# Interface edits in a minibinder against glutaredoxin ycf64

Target, the uncharacterized monothiol glutaredoxin ycf64 of Porphyra purpurea: MDIETKKVIEQILDNNKIVLFMKGSKLMPMCGFSNTAIQILNTLNTDYFTYDILENENIRQAIKEHSSWPTIPQLYINREFVGGADIMLELFEQGELQAQVETLLAA

Starting minibinder, 64 residues: KLTPKERFLRRGERLIQKLEELMKDPNASEEEIEEIIQQITQFLIQFFALIFPEAVDFDFFDFQ

The predicted pose of the binder on its target:
Amino acid sequence: MDIETKKVIEQILDNNKIVLFMKGSKLMPMCGFSNTAIQILNTLNTDYFTYDILENENIRQAIKEHSSWPTIPQLYINREFVGGADIMLELFEQGELQAQVETLLAA
Amino acid sequence: KLTPKERFLRRGERLIQKLEELMKDPNASEEEIEEIIQQITQFLIQFFALIFPEAVDFDFFDFQ
């Protein structure tokens, strides 16, 4: 991962408490996994930032290295990698994602 | 305490348990069975991506 790409990722994570790296945008997700992630986040009634990795192949590859996770989407809360769509579904079904977001907003 | 990989593997266990329960339930709908099969299929795709990370672009094959 080059220095410029690392700086962009760090800036995104520093400036936003909830970040989703995804294929497409909030208005037009470009894959079913990214669509699932957006639908979950929209249910939480919280602000979140999305980055469309289809716009930058360097970011797409670097975020996989950063998290040691091989697929998109990727959810980050407080700079910490949480997981992709499958993990988001798991956490949402268990109520744990809702609790994490509530804890974040209360701080 | 659980890492993302550990949470992912526990989801796999739960999906298998759901499938076993549905297979024993004579009242399980065709839609319930289809949904769990789709979830297991998506799980397996992600599972292989974790095992073979050099097998390029598993995220390129979006099945939805």

Binder helix 1 lay across a hydrophobic target patch (Trp69, Phe81, Ile87, Leu91) and its acidic rim (Asp86, Glu90, Glu93, Glu96). Helix 2 met target Phe33, Pro70 and Thr71, while the binder's tail reached a basic cluster (Lys23, Arg60, Lys64). All structures and binding outcomes were computed, not measured. Each round edited the incumbent, the best design up to that point.

## Helix 2 and the hydrophobic patch

In round 1, the Q42H/D62F variant was predicted to bind about as well as the starting design, which was retained. Binder His42 rested against target Phe33 as the glutamine had, while Phe62 in the tail gave up the aspartate's contact with target Cys31. That contact appeared dispensable, although new hydrogen bonds elsewhere may have compensated.

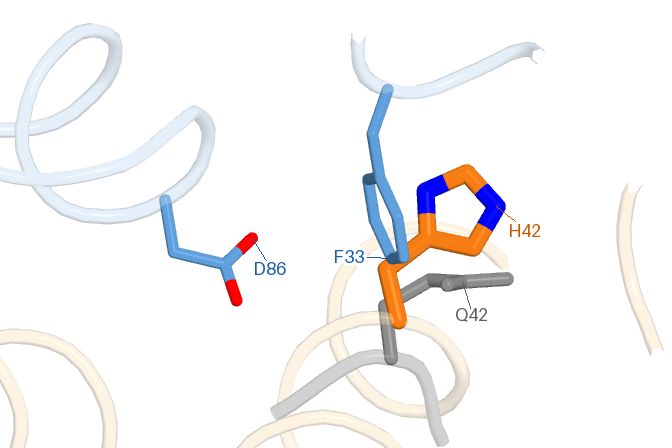
Q42H near target Phe33 and Asp86, with the old side chain gray, the new one orange and target residues blue. Dashes in these pictures mark polar contacts in a single prediction; the text goes by what most predictions agree on, which may be fewer bonds.

In round 2, the model suggested that A49V lowered affinity, and the edit was dropped. Ala49 of helix 2 had sat against target Pro70; with valine, the binder could not be placed reliably. A branched side chain may have crowded this close approach or disturbed the helix.

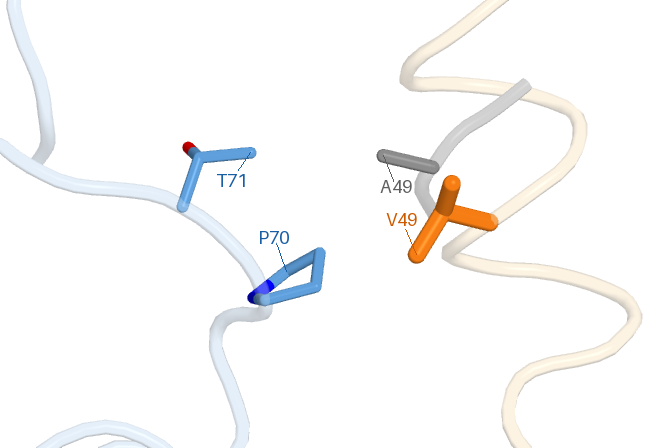
A49V beside target Pro70 and Thr71.

In round 3, F8K pushed predicted binding downward and was discarded. Phe8 of helix 1 had nestled against target Trp69, Asp86 and Ile87, whereas the lysine variant had no dependable pose. Despite the nearby aspartate, this largely nonpolar surface probably suited a ring better than a charge.

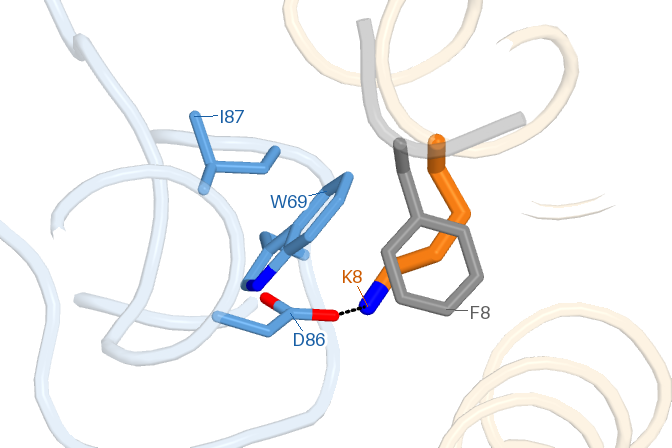
F8K among target Trp69, Asp86 and Ile87.

In round 4, predicted binding strength for R7V/I45G was far higher, and this variant became the incumbent. Binder Val7 lost the arginine's salt bridge to target Glu96, but still touched target Ile87 and Leu91 and added Glu90. Binder Arg10 now paired with target Glu90 and Glu96, suggesting that valine covered the nonpolar surface while a neighbor took over the charges. Position 45 of helix 2 made no lasting contact before or after, but neither edit could be credited alone.

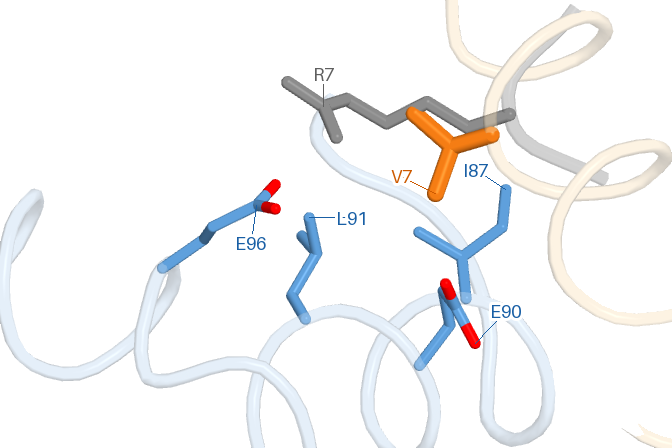
R7V with target Ile87, Glu90, Leu91 and Glu96.

## The acidic rim and the tail

Round 5 combined R10I, R14H, K18H and F43N; predicted binding weakened greatly, and the incumbent stood. Binder Arg10, Arg14 and Lys18 had formed salt bridges with the rim glutamates, while Phe43 had only grazed target Asp86. The variant lacked a reliable pose. Stripping positive charge from a helix facing acidic residues was a plausible cause, though no edit was isolated.

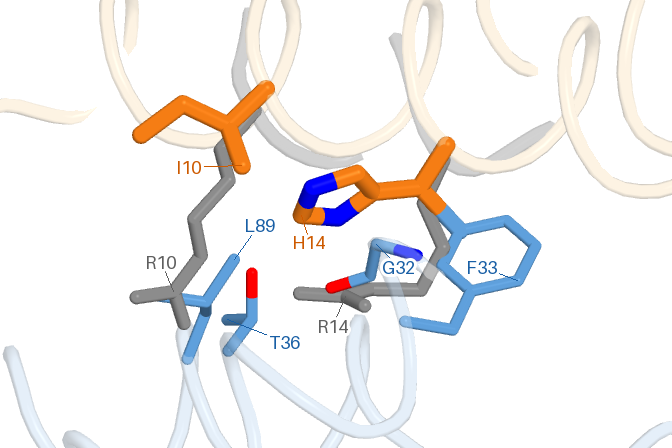
R14H and R10I, with the old binder laid onto the new pose and target Gly32, Phe33, Thr36 and Leu89 drawn.

In round 6, the Q64Y variant was predicted to bind about as well as the incumbent and was not kept. The binder's terminal glutamine had brushed target Cys31 and Gly32. Tyrosine lay along target Pro29 through Gly32 and Asn35, hydrogen-bonding to Asn35 and, backbone to backbone, to Met30. The cost of ordering a flexible terminus may have offset these contacts.

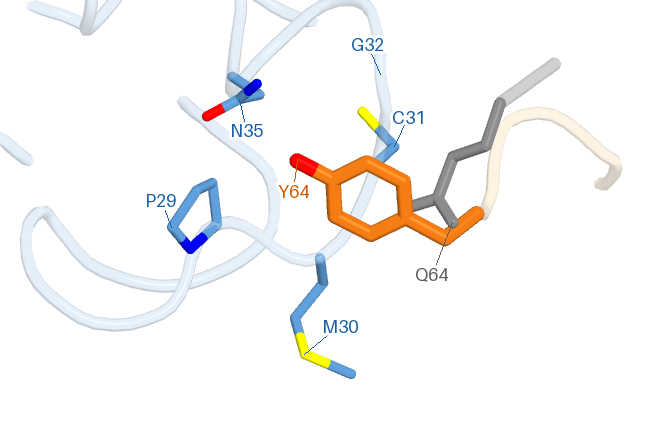
Q64Y with target Pro29, Met30, Cys31, Gly32 and Asn35.

In round 7, the model suggested that F61D left affinity where it was, so the incumbent remained. Binder Phe61 had no stable partner, whereas aspartate formed salt bridges with target Lys23, Arg60 and Lys64. Binder Asp57 and Asp59 meanwhile lost bonds to that cluster, so the tail may simply have redistributed its interactions.

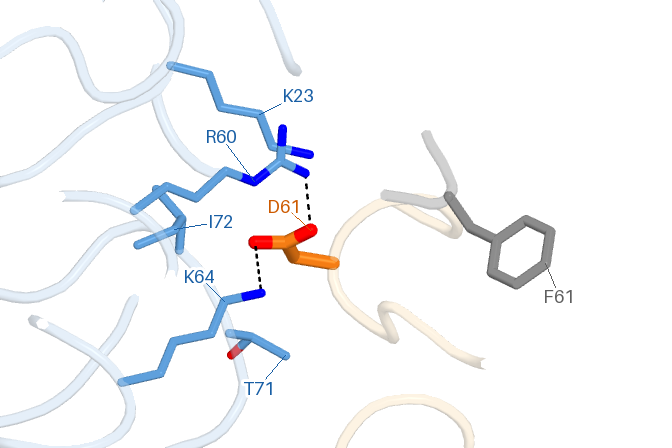
F61D, with the old binder laid onto the new pose and target Lys23, Arg60, Lys64, Thr71 and Ile72 drawn.

In round 8, R14E/Q64L drove predicted binding sharply downward and was rejected. Binder Arg14 had paired with target Glu90 and hydrogen-bonded to Gln94; glutamate instead placed a like charge beside Glu90. Binder Leu64 settled on target Met30, Cys31 and Gly32, while binder Phe8 lost target Trp69. Repulsion at the rim was the likelier explanation, although the edits were not separated.

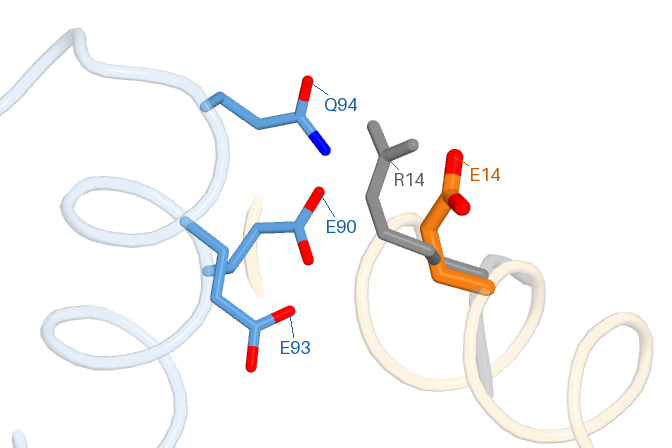
R14E opposite target Glu90, Glu93 and Gln94.

## Helix 2 and its charged surroundings

In round 9, computed binding strength for K5R/Q38R/Q42N/Q46D seemed level with the incumbent, which was retained. Binder position 5 still skimmed target Trp69, position 38 stayed off the interface, and Asn42 kept target Phe33. Binder Asp46 preserved the hydrogen bond to target Thr71 but brought negative charge near target Asp86. Small opposing effects could have cancelled.

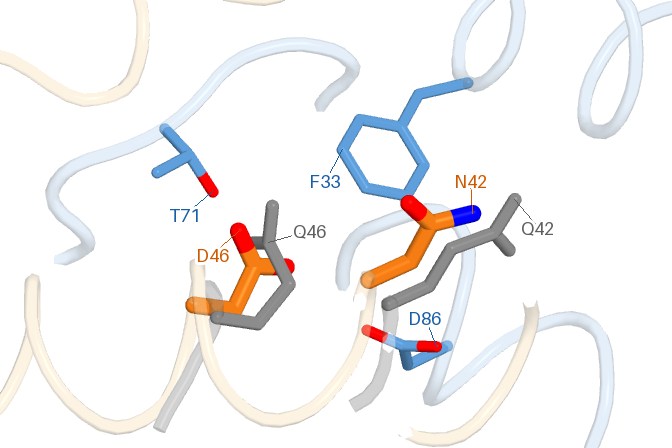
Q46D and Q42N with target Phe33, Thr71 and Asp86.

Round 10 combined E34R, F43W, Q46E and F58D; predicted binding improved, and all were carried forward. Unlike the unengaged phenylalanine, binder Asp58 formed salt bridges with target Lys23, Arg60 and Lys64, partly replacing bonds from binder Asp59. Binder Trp43 met target Asp86 more fully, while position 34 remained out of contact. Binder Glu46 lost the glutamine's hold on target Thr71 in this model and sat near the like-charged Asp86. Charge pairing in the tail and added packing may have outweighed that repulsion.

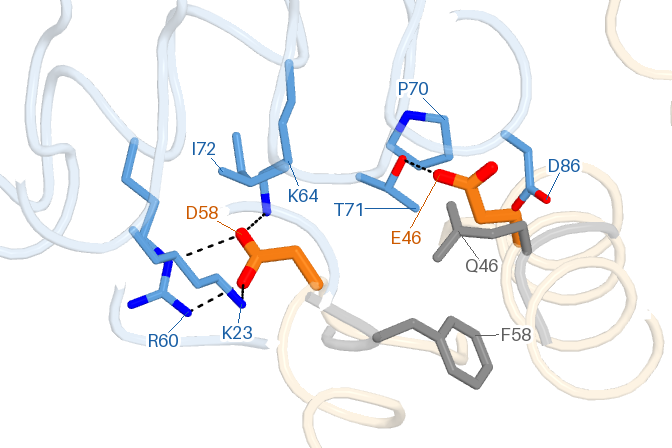
Q46E and F58D with target Lys23, Arg60, Lys64, Thr71 and Asp86.

In round 11, the Q42N variant was predicted to bind slightly better and became the incumbent. Binder Asn42 leaned on target Phe33 just as glutamine had, offering the same amide on a shorter side chain. The contacts did not explain the small gain.

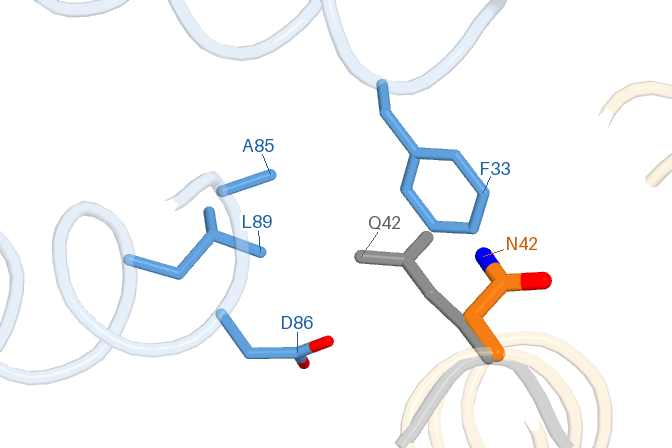
Q42N near target Phe33, Ala85, Asp86 and Leu89.

In round 12, the model suggested that R11K left affinity lower, so arginine stayed. Arg11 of helix 1 had lain against target Asp86, Leu89 and Glu90, with salt bridges to Glu90 and Glu93. Lysine kept only the Glu90 packing and the Glu93 bridge, and binder Trp43 also lost target Asp86. Because charge was conserved, arginine's reach and broad guanidinium group probably mattered.

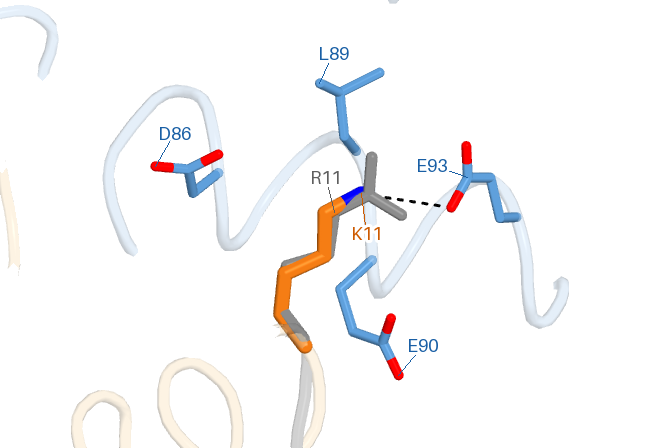
R11K with target Asp86, Leu89, Glu90 and Glu93.

## Around target Phe33, Trp69 and the basic cluster

In round 13, N42Y moved predicted binding downward and was set aside. Tyrosine still touched target Phe33, but binder Arg11 lost its packing against target Asp86, as did binder Glu46 against target Thr71, a contact present in this incumbent. The bulky ring may have shifted the neighboring interface.

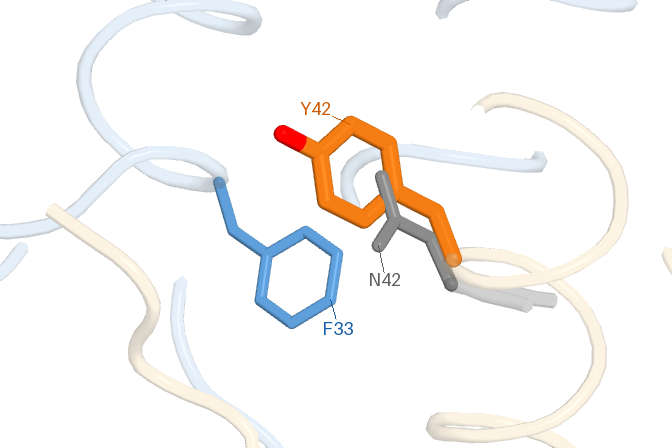
N42Y beside target Phe33.

In round 14, modelled binding strength for K5R/P26G/N42E/D62F seemed level with the incumbent, and the edits were not adopted. Binder Phe62 exchanged a salt bridge to target Lys23 for added packing against target Phe33 and Ile72, perhaps an even trade. Binder Glu42 stayed on Phe33, Arg5 held target Trp69 more loosely than lysine had, and loop position 26 remained unengaged.

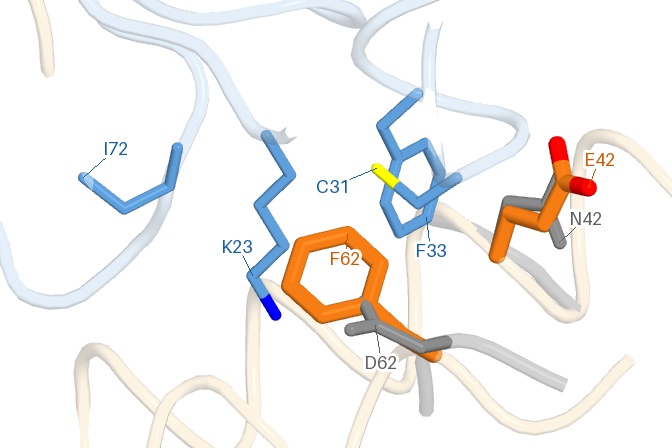
D62F and N42E with target Lys23, Cys31, Phe33 and Ile72.

Round 15 combined P4W, E46W, D57Y and D58L; predicted binding weakened, leaving the incumbent in place. Binder Trp4 added target Ile87 to proline's partners, Trp69 and Phe81, and binder Trp46 spread over target Phe33, Trp69 and Asp86. Binder Tyr57 traded a salt bridge for contacts with target Gln61 and Glu65, while Leu58 disengaged. The extra aromatic packing apparently did not repay the lost charge pairs at the basic cluster.

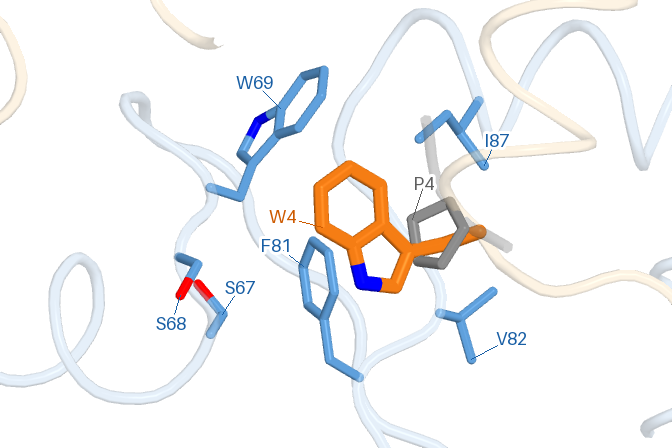
P4W with target Ser67, Ser68, Trp69, Phe81, Val82 and Ile87.

In round 16, the R10L/N42F/F61Y/D62W variant was predicted to bind worse and was dropped. Binder Leu10 abandoned target Glu90 and Glu96, and binder Trp62 touched target Met30 and Cys31 but forfeited the Lys23 salt bridge. Binder Phe42 reached beyond target Phe33 to Thr36, Ala85, Asp86 and Leu89, while binder Tyr61 lost a marginal contact. Lost charge pairs, bulk at position 42, or both could have been responsible.

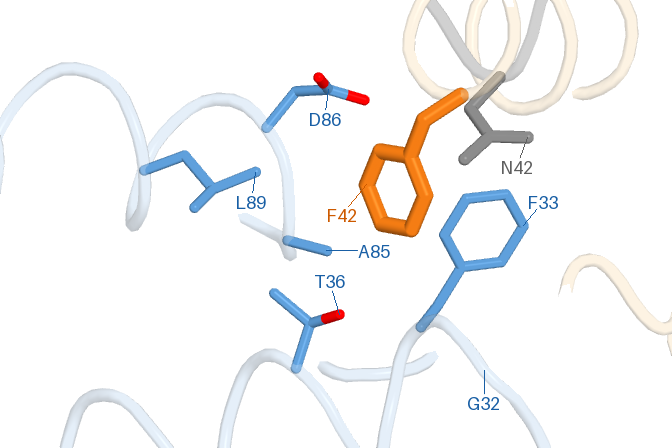
N42F among target Gly32, Phe33, Thr36, Ala85, Asp86 and Leu89.

In round 17, V7R/N42H/E46Q/D58F sent predicted binding steeply downward and was rejected. Binder Arg7 regained target Glu96, but binder Pro4 and Lys5 left target Trp69, and Arg10 stopped packing against target Glu90. Binder Phe58 surrendered the basic cluster, although His42 and Gln46 hydrogen-bonded to target Asp86 and Thr71, respectively. The result was consistent with contributions from binder Val7 and Asp58, without isolating either.

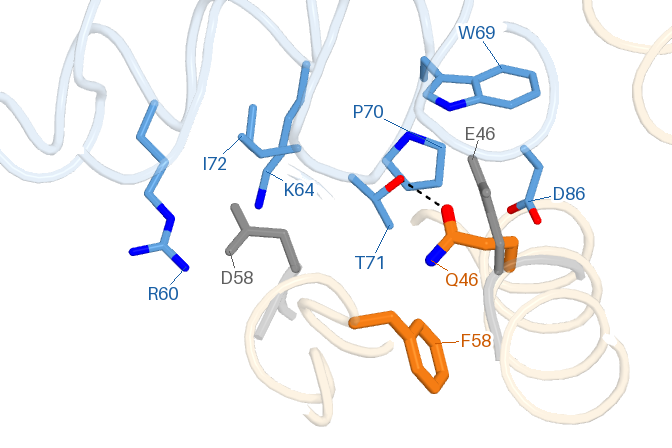
D58F and E46Q with target Arg60, Lys64, Trp69, Thr71 and Asp86.

## The interface as a whole

The best design was that of round 11, carrying R7V, E34R, Q42N, F43W, I45G, Q46E and F58D. It was predicted to bind far better than the start, with a confidently modelled interface.

Final sequence: KLTPKEVFLRRGERLIQKLEELMKDPNASEEEIREIIQQITNWLGEFFALIFPEAVDDDFFDFQ

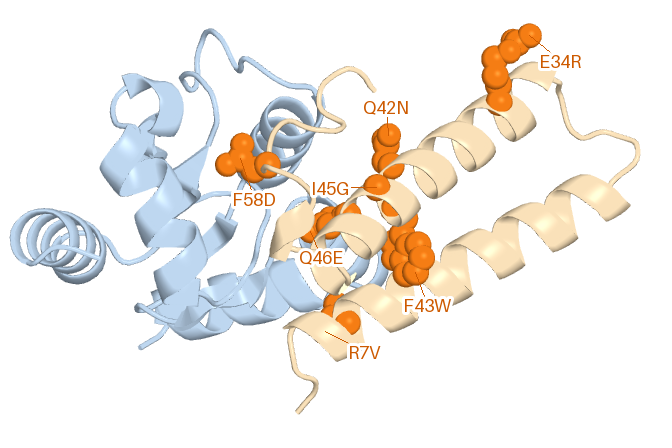
The final complex, with the target pale blue, the binder pale orange and side chains that differ from the start as orange spheres.

On helix 1, the predictions favored nonpolar side chains over the hydrophobic patch: Pro4, an aromatic Phe8, and a compact Val7, whose gain came together with Gly45. They also favored positive charges at binder positions 10, 11, 14 and 18 along the acidic rim, with arginine specifically at 11.

On helix 2, they favored a small Ala49 near target Pro70 and a short, polar Asn42 against target Phe33. Binder Trp43 met target Asp86, and binder Glu46 hydrogen-bonded to target Trp69 and Thr71 in the final model, though neither was tested alone. In the tail, the favored design presented aspartates at 57, 58 and 62 to the basic cluster, with position 62 tolerating phenylalanine.

The predictions disfavored lysine at binder position 8, valine at 49, large aromatics at 42, and combinations that removed or reversed the rim-facing charges or gave up Asp58. Additional contacts alone, particularly near the end of the tail, did not reliably raise predicted affinity.